Target, proteinase inhibitor I13 (potato inhibitor I) from Corchorus: MSSYQDGGKSSCQETVVEKEETVKENRDFDDGKKRSWPELKGENVEIAKATILKERPDVYVVVLPEGAPWTMDYRSNRVRLAVNEKDQVVNVPVIG

Starting binder, a nanobody: EVQLVESGGGLVQAGGSLRLSCVASGITISTEYVAWYRQPPGNERDWVATIESDILYYADSVKGRFTVSRDNAKNTLYLQMNSLEPEDTATYYCWDTDAIIWGQGTLVTVSS

Folding the sequences together gives this model.
Amino acid sequence: MSSYQDGGKSSCQETVVEKEETVKENRDFDDGKKRSWPELKGENVEIAKATILKERPDVYVVVLPEGAPWTMDYRSNRVRLAVNEKDQVVNVPVIG
Amino acid sequence: EVQLVESGGGLVQAGGSLRLSCVASGITISTEYVAWYRQPPGNERDWVATIESDILYYADSVKGRFTVSRDNAKNTLYLQMNSLEPEDTATYYCWDTDAIIWGQGTLVTVSS
């Protein structure tokens, strides 16, 4: 079964992960670890990937082409980047 | 140095089958995210199928007809296409989350 994200390629998330920061804090009291990289939207994908892994070496990065559908699962150690044909990140990278 | 090379395309009549291959070189094919896309003539590239962490996903238009698979020993991603329809006519591309490049693709033409 395919989970299709709206065209337009945006960070619209209709999945269960609708509020990463506003939710209860419970299961990841977060030692202050970064979970979102708004500053990397628009950045070159190689620079963005390197930045994320430098700041959070415990995550893995999945790079997808713009418009690719995303699975609706949640992974606490995954960061997804959508990239356009100019090698620029088009979403706000977040853990999920 | 990193390359993805698609092959196996060709002209086939509707109802026929083709098996596409994507051989990676310069890197080991990803175990986390690999996918097939296609670009119909004059249109945008569309998603076809994905393997993400050994889970398979398919676009609704190909579900039940196409099968994506991977052979790590051959560093190759496959797309088995059955019951082909004229609407499947497109240049097919593979994607590897670690390569982050498009190859030249392989053209599939399905005639009525």

The site centres on a largely hydrophobic target strand running from Tyr60 to Pro65. Around it lie the target's Ala68, Pro69, Thr71 and Arg75 in a loop, Arg78 on another strand, and Val45 and Lys49 on a helix. Numbering is sequential along each chain, with no antibody scheme applied.

Every structure, gain and loss here is computed, not measured. Each variant is made from and compared with the working design, the best binder so far.

## Variant 1: position 52

Problem: The binder's Glu52, in CDR2, forms a salt bridge with target Arg78. Should p.Glu52Arg go into the affinity-maturation round?

Solution: No; it is predicted to undermine binding severely. The nanobody adopts a different pose, with Arg52 against target Leu53 and Lys54. Reversing the charge probably turns attraction to Arg78 into repulsion.

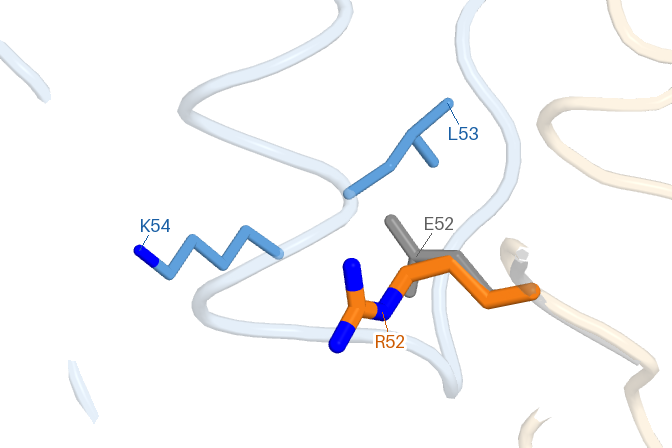
p.Glu52Arg with the old binder laid onto the new pose: old side chain gray, new one orange, and target Leu53 and Lys54 blue. Each close-up shows one of several predicted models, with close polar atoms joined by dashes; only those that persist from model to model count as bonds in the text.

## Variant 2: position 97

Problem: Thr97, in CDR3, hydrogen-bonds to the backbone of target Val63. How does p.Thr97Asp affect recognition of the target?

Solution: Predicted recognition suffers. Asp97 keeps the hydrogen bond and also rests against Val63, so lost contacts are not the explanation. Placing a charge beside a hydrophobic strand may be costly.

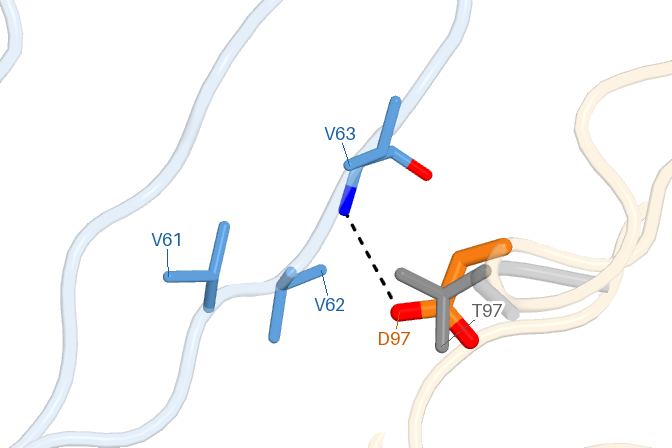
p.Thr97Asp beside target Val61, Val62 and Val63.

## Variant 3: position 97 again

Problem: If p.Thr97Met puts a nonpolar side chain in place of that same hydrogen-bonding threonine, does binding go down?

Solution: Yes, predicted binding drops. Met97 lies along target Val61, Val62 and Val63 but loses the backbone bond. The extra hydrophobic contact apparently cannot replace a compact polar residue.

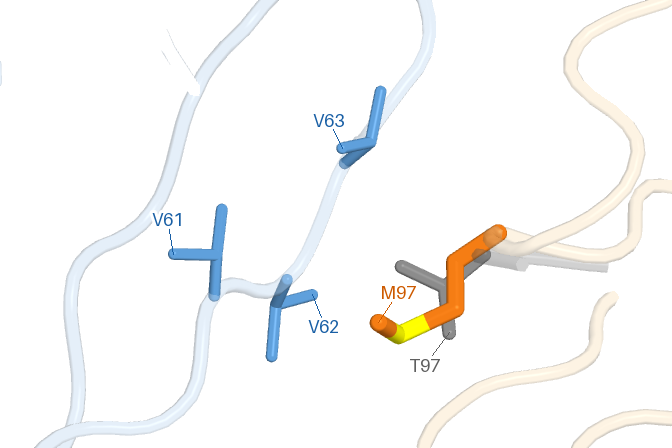
p.Thr97Met with target Val61, Val62 and Val63.

## Variant 4: position 33

Problem: Tyr33, in CDR1, sits against target Val62 and Leu64. Should p.Tyr33Ala be carried forward?

Solution: No; it weakens modelled binding. Ala33 only grazes those two residues, which suggests that the ring provides useful cover for this hydrophobic patch.

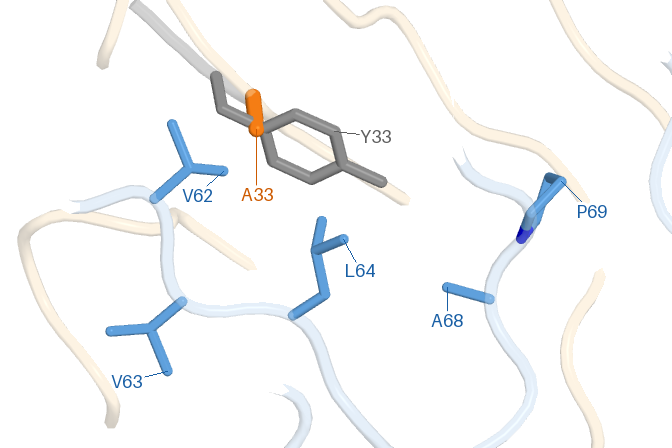
p.Tyr33Ala with target Val62 to Leu64, Ala68 and Pro69.

## Variant 5: positions 33 and 53

Problem: The binder's Tyr33 covers target Val62 and Leu64, while Ser53 in CDR2 hydrogen-bonds to target Arg75. What does p.Tyr33Thr/p.Ser53Thr do to recognition?

Solution: Recognition is predicted to decline. Thr33 holds on to Val62 alone, and Thr53 hardly reaches Arg75. Either the thinner packing or the missing hydrogen bond could be responsible.

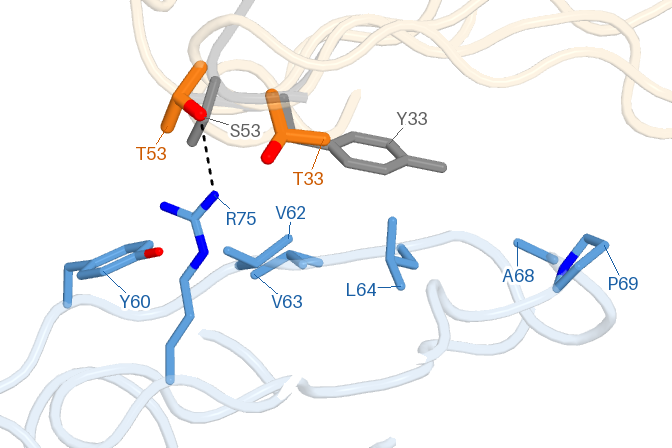
p.Tyr33Thr/p.Ser53Thr among target residues including Val62, Leu64 and Arg75.

## Variant 6: positions 57 and 95

Problem: Tyr57 in CDR2 touches target Thr71. Trp95 in CDR3 nestles among target Val63, Leu64, Pro65 and Val83, and hydrogen-bonds to the Val63 backbone. Does binding fall with p.Tyr57Arg/p.Trp95Phe?

Solution: Yes, predicted binding falls sharply. Arg57 only brushes the target, while Phe95 loses Val83 and the hydrogen bond. Phenylalanine's smaller ring lacks the indole NH, a plausible cause, though the two replacements are not separated here.

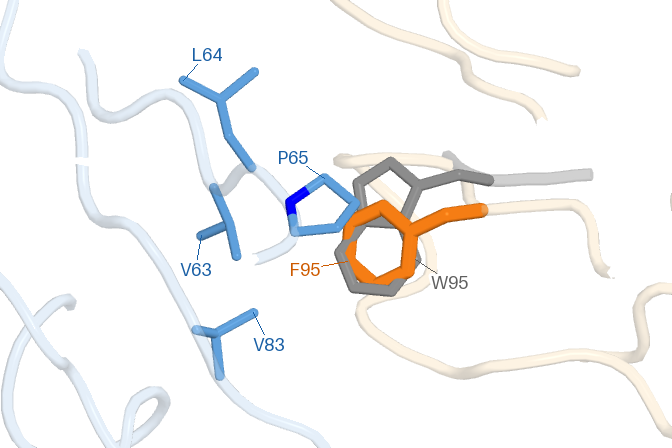
The p.Trp95Phe replacement with target Val63, Leu64, Pro65 and Val83.

## Variant 7: positions 32 and 52

Problem: Glu32 in CDR1 leans on target Tyr60, and the binder's Glu52 pairs with target Arg78. Does p.Glu32Ser/p.Glu52Thr belong in the working design?

Solution: No; predicted binding is far poorer. The binder cannot be placed reliably, so its new contacts are unknown. Removing the charge that pairs with Arg78 is a likely contributor.

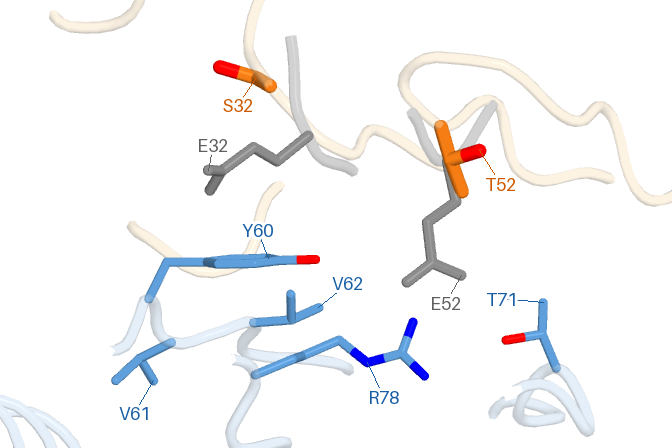
p.Glu32Ser/p.Glu52Thr laid onto the earlier design's pose, near target Tyr60, Val62 and Arg78.

## Variant 8: positions 33 and 53 again

Problem: The binder's Tyr33 meets target Val62 and Leu64, and its Ser53 bonds to target Arg75. How does recognition respond to p.Tyr33Val/p.Ser53Tyr?

Solution: Computed recognition worsens. Val33 contacts only Val62, and Tyr53 trades Arg75 for target Tyr60. Shrinking residue 33 again leaves Leu64 uncovered, which may mask whatever Tyr53 does by itself.

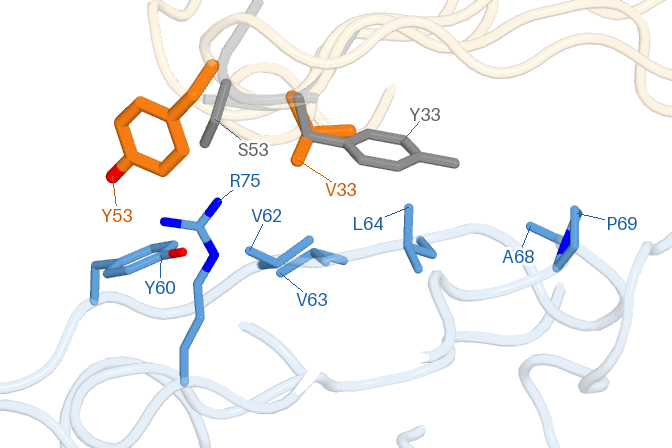
p.Tyr33Val/p.Ser53Tyr among target residues including Tyr60, Val62, Leu64 and Arg75.

## Variant 9: positions 97 and 98

Problem: In CDR3, Thr97 bonds to the target's Val63 backbone and Asp98 makes a salt bridge with target Lys49. If we introduce p.Thr97Glu/p.Asp98Thr, does binding go down?

Solution: Yes, it is predicted to drop steeply, and no dependable pose emerges. Moving the acid one position along may both forfeit the Lys49 pairing and press a charge against the hydrophobic strand.

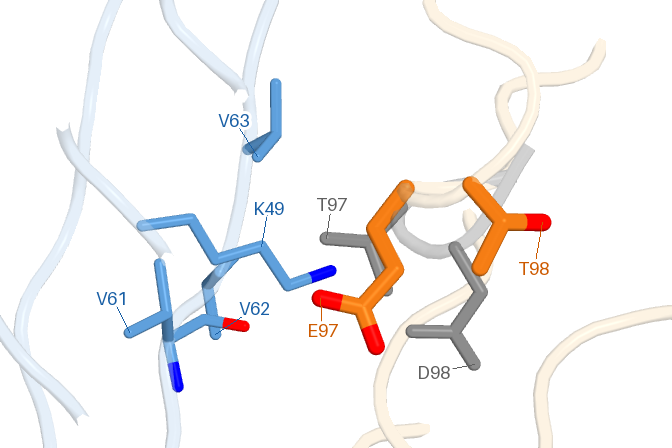
p.Thr97Glu/p.Asp98Thr with target Lys49 and Val61 to Val63.

## Variant 10: positions 32 and 55

Problem: The binder's Glu32 rests on target Tyr60, and Ile55 in CDR2 just skims target Arg75. Should p.Glu32Tyr/p.Ile55Asp go into affinity maturation?

Solution: Yes; it is predicted to boost binding, and this becomes the working design. Tyr32 keeps the Tyr60 contact, and Asp55 forms a salt bridge with Arg75. The pose shifts, adding packing between binder Glu52 and target Arg78, and between binder Ile100 and target Val45. The aromatic pairing and the complementary charge could each help, but neither is tested alone.

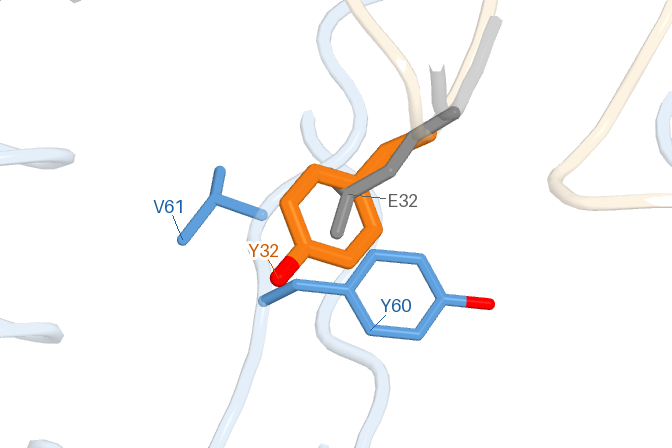
The p.Glu32Tyr replacement beside target Tyr60 and Val61.

## Variant 11: position 98

Problem: In the new working design, Asp98 still pairs with target Lys49. What is the effect of p.Asp98Leu on recognition?

Solution: Predicted recognition suffers badly. The pose shifts, and Leu98 finds no lasting partner. Leucine is similar in size but uncharged, which points to the salt bridge as an important anchor.

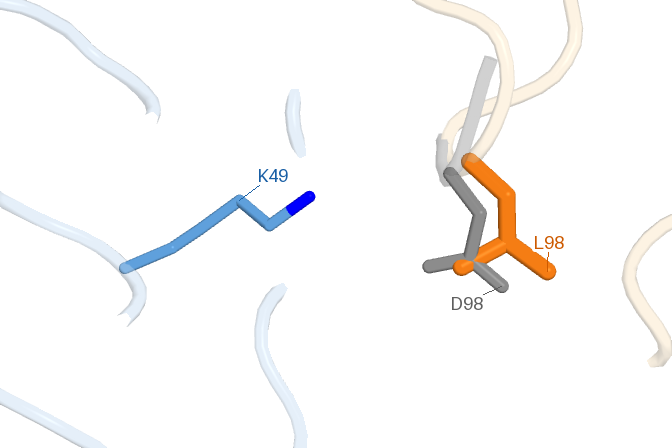
p.Asp98Leu with target Lys49.

## Variant 12: positions 52 and 55

Problem: The binder's Glu52 now pairs with target Arg78, touches Arg75 and hydrogen-bonds to Tyr60, though it lies near the target's like-charged Asp73. Binder Asp55 pairs with Arg75. Does p.Glu52His/p.Asp55Asn lower binding?

Solution: Yes, modelled binding drops a long way, and the pose becomes uncertain. Removing both acids probably leaves the two target arginines without charge partners.

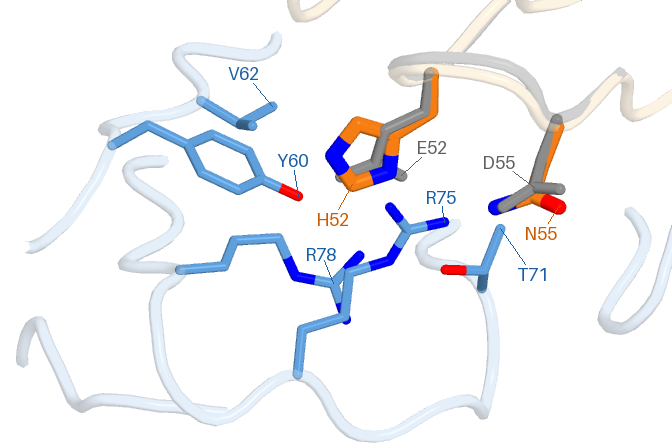
p.Glu52His/p.Asp55Asn laid onto the earlier design's pose, near target Tyr60, Arg75 and Arg78.

## Variant 13: back to position 33

Problem: The binder's Tyr33 still lies over target Val62 and Leu64. Is p.Tyr33Glu worth keeping?

Solution: No; it is expected to weaken binding greatly. Glu33 reaches both residues, but binder Tyr57 loses a hydrogen bond to target Arg75. Contact alone seems insufficient, as a carboxylate is a poor match for this greasy patch.

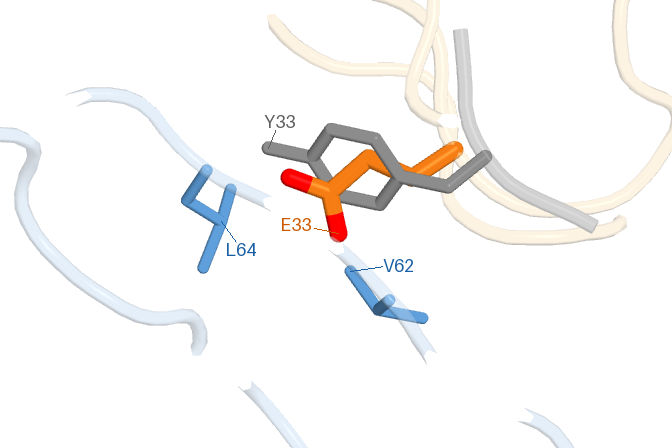
p.Tyr33Glu against target Val62 and Leu64.

## Variant 14: position 57

Problem: The binder's Tyr57 rests on target Thr71 and hydrogen-bonds to Arg75. How does p.Tyr57Ala change recognition?

Solution: Recognition weakens in the prediction. Ala57 makes no consistent contact, and the pose moves. A methyl group is presumably too short to reach this target loop.

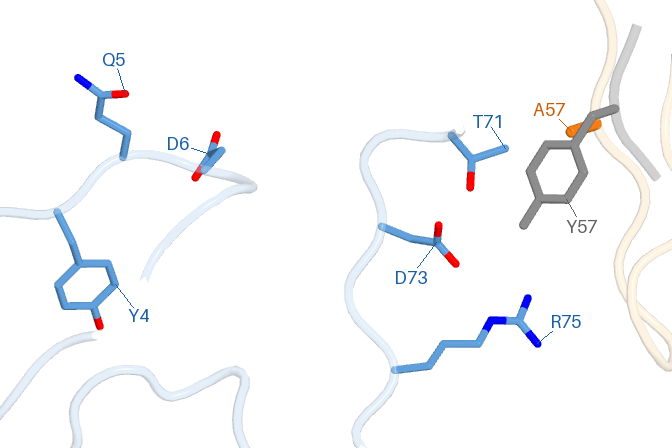
p.Tyr57Ala with target residues including Thr71, Asp73 and Arg75.

## Variant 15: position 53

Problem: In the working design, Ser53 makes only glancing contact with target Tyr60 and Arg75. If we introduce p.Ser53Leu, does binding go down?

Solution: No, predicted binding goes up, and the replacement joins the working design. Binder Leu53 settles against Tyr60. The pose shifts, and binder Glu52 loses its packing against target Arg78 but keeps the salt bridge. The gain probably comes from giving the Tyr60 ring a hydrophobic neighbour where serine was contributing little.

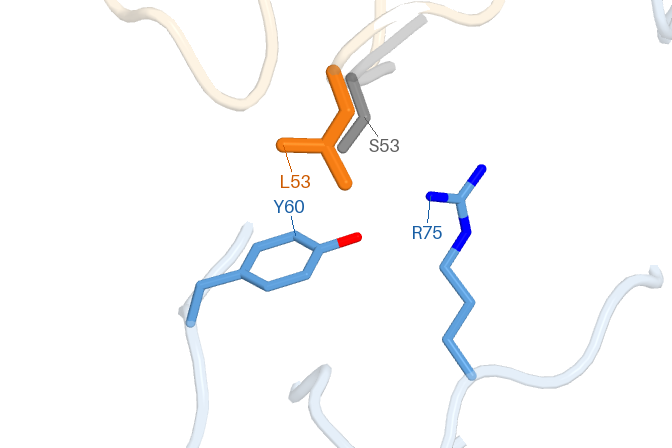
p.Ser53Leu with target Tyr60 and Arg75.

## Variant 16: positions 56 and 57

Problem: In CDR2, Leu56 has no regular target partner, while Tyr57 engages target Thr71 and Arg75. Should p.Leu56Lys/p.Tyr57Val be taken forward?

Solution: No; it reduces predicted binding. Neither new residue stays in touch with the target. Losing the tyrosine's contacts would fit the alanine result at position 57, although Lys56 may also play a part.

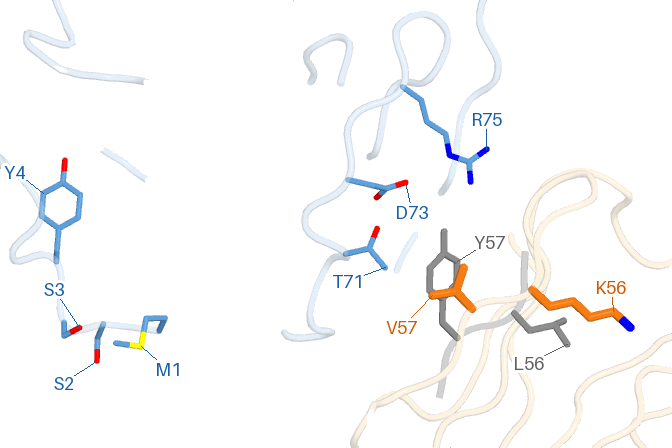
p.Leu56Lys/p.Tyr57Val with target residues including Thr71, Asp73 and Arg75.

## Variant 17: positions 58 and 97

Problem: Tyr58 in CDR2 makes no persistent target contact, and binder Thr97 bonds to the target's Val63 backbone. What does p.Tyr58Arg/p.Thr97His mean for recognition?

Solution: Modelled recognition is much poorer. Arg58 likewise finds no stable partner. His97 lies against target Val62 and Val63, with its backbone bond now to Val61. Binder Trp95 loses target Val83, although binder Glu52 regains packing on target Arg78 and binder Tyr57 gains a bond to target Asp73. The bulkier histidine may disturb how CDR3 sits, but an effect of Arg58 cannot be excluded.

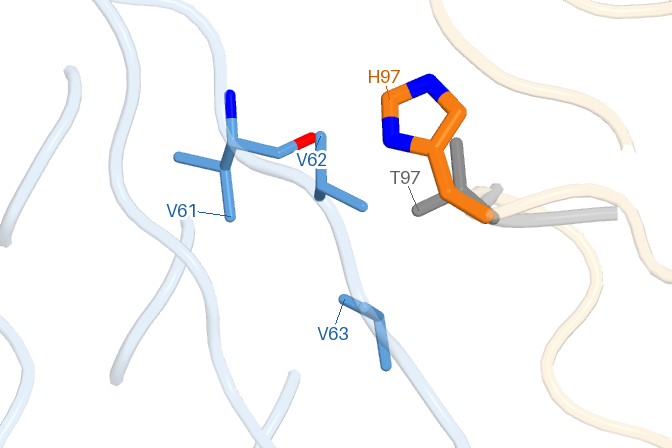
The p.Thr97His replacement beside target Val61, Val62 and Val63.

## Variant 18: back to position 52

Problem: The binder's Glu52 now forms salt bridges with target Arg75 and Arg78 and hydrogen-bonds to Tyr60. Does binding decrease with p.Glu52Tyr?

Solution: Yes, predicted binding decreases sharply, with no trustworthy pose to inspect. As in the other variants at this position, the likely problem is losing a negative charge beside the target's arginines.

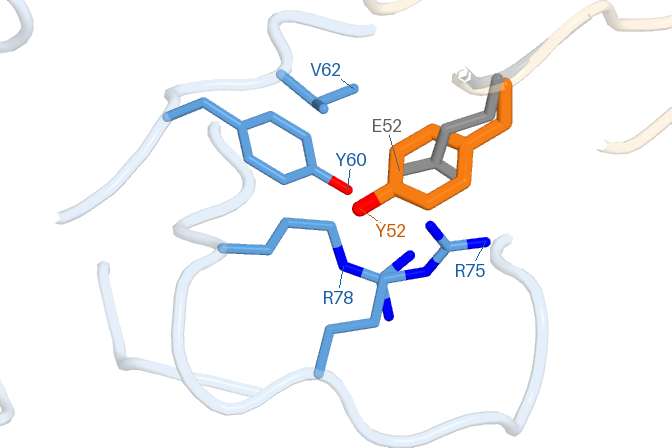
p.Glu52Tyr laid onto the earlier design's pose, with target Tyr60, Val62, Arg75 and Arg78.

## What this target wants

The best design overall carries p.Glu32Tyr/p.Ser53Leu/p.Ile55Asp and is predicted to bind far better than the start, with a confidently modelled interface.

Its sequence: EVQLVESGGGLVQAGGSLRLSCVASGITISTYYVAWYRQPPGNERDWVATIELDDLYYADSVKGRFTVSRDNAKNTLYLQMNSLEPEDTATYYCWDTDAIIWGQGTLVTVSS

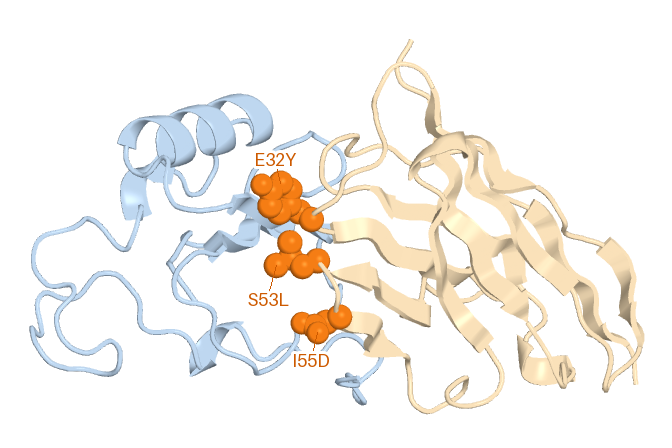
The whole final complex, with the target pale blue, the binder pale orange and the side chains that differ from the start as orange spheres.

The predictions favor acids facing the target's basic residues: binder Glu52 toward Arg75 and Arg78, and binder Asp98 toward Lys49. Every variant that removes either acid fares far worse. The binder's Asp55 adds another partner for Arg75, though it shares its credit with Tyr32.

Along the target strand, they favor large aromatic or hydrophobic side chains. Binder Tyr33 covers Val62 and Leu64, while binder Tyr32 and Leu53 meet Tyr60. In CDR3, Trp95 combines packing with a backbone hydrogen bond, and the small, neutral Thr97 outperforms every variant that replaces it. Binder Tyr57 appears to supply the reach and hydroxyl that suit target Thr71 and Arg75. The binder's Ile100 and framework Tyr37, Trp47 and Trp102 complete the modelled interface but are untested.

The changes to avoid, according to these predictions, are neutralising or reversing the acids at 52 and 98, shrinking the tyrosines at 33 and 57, placing charge against the strand at 33 or 97, and adding bulk at 97.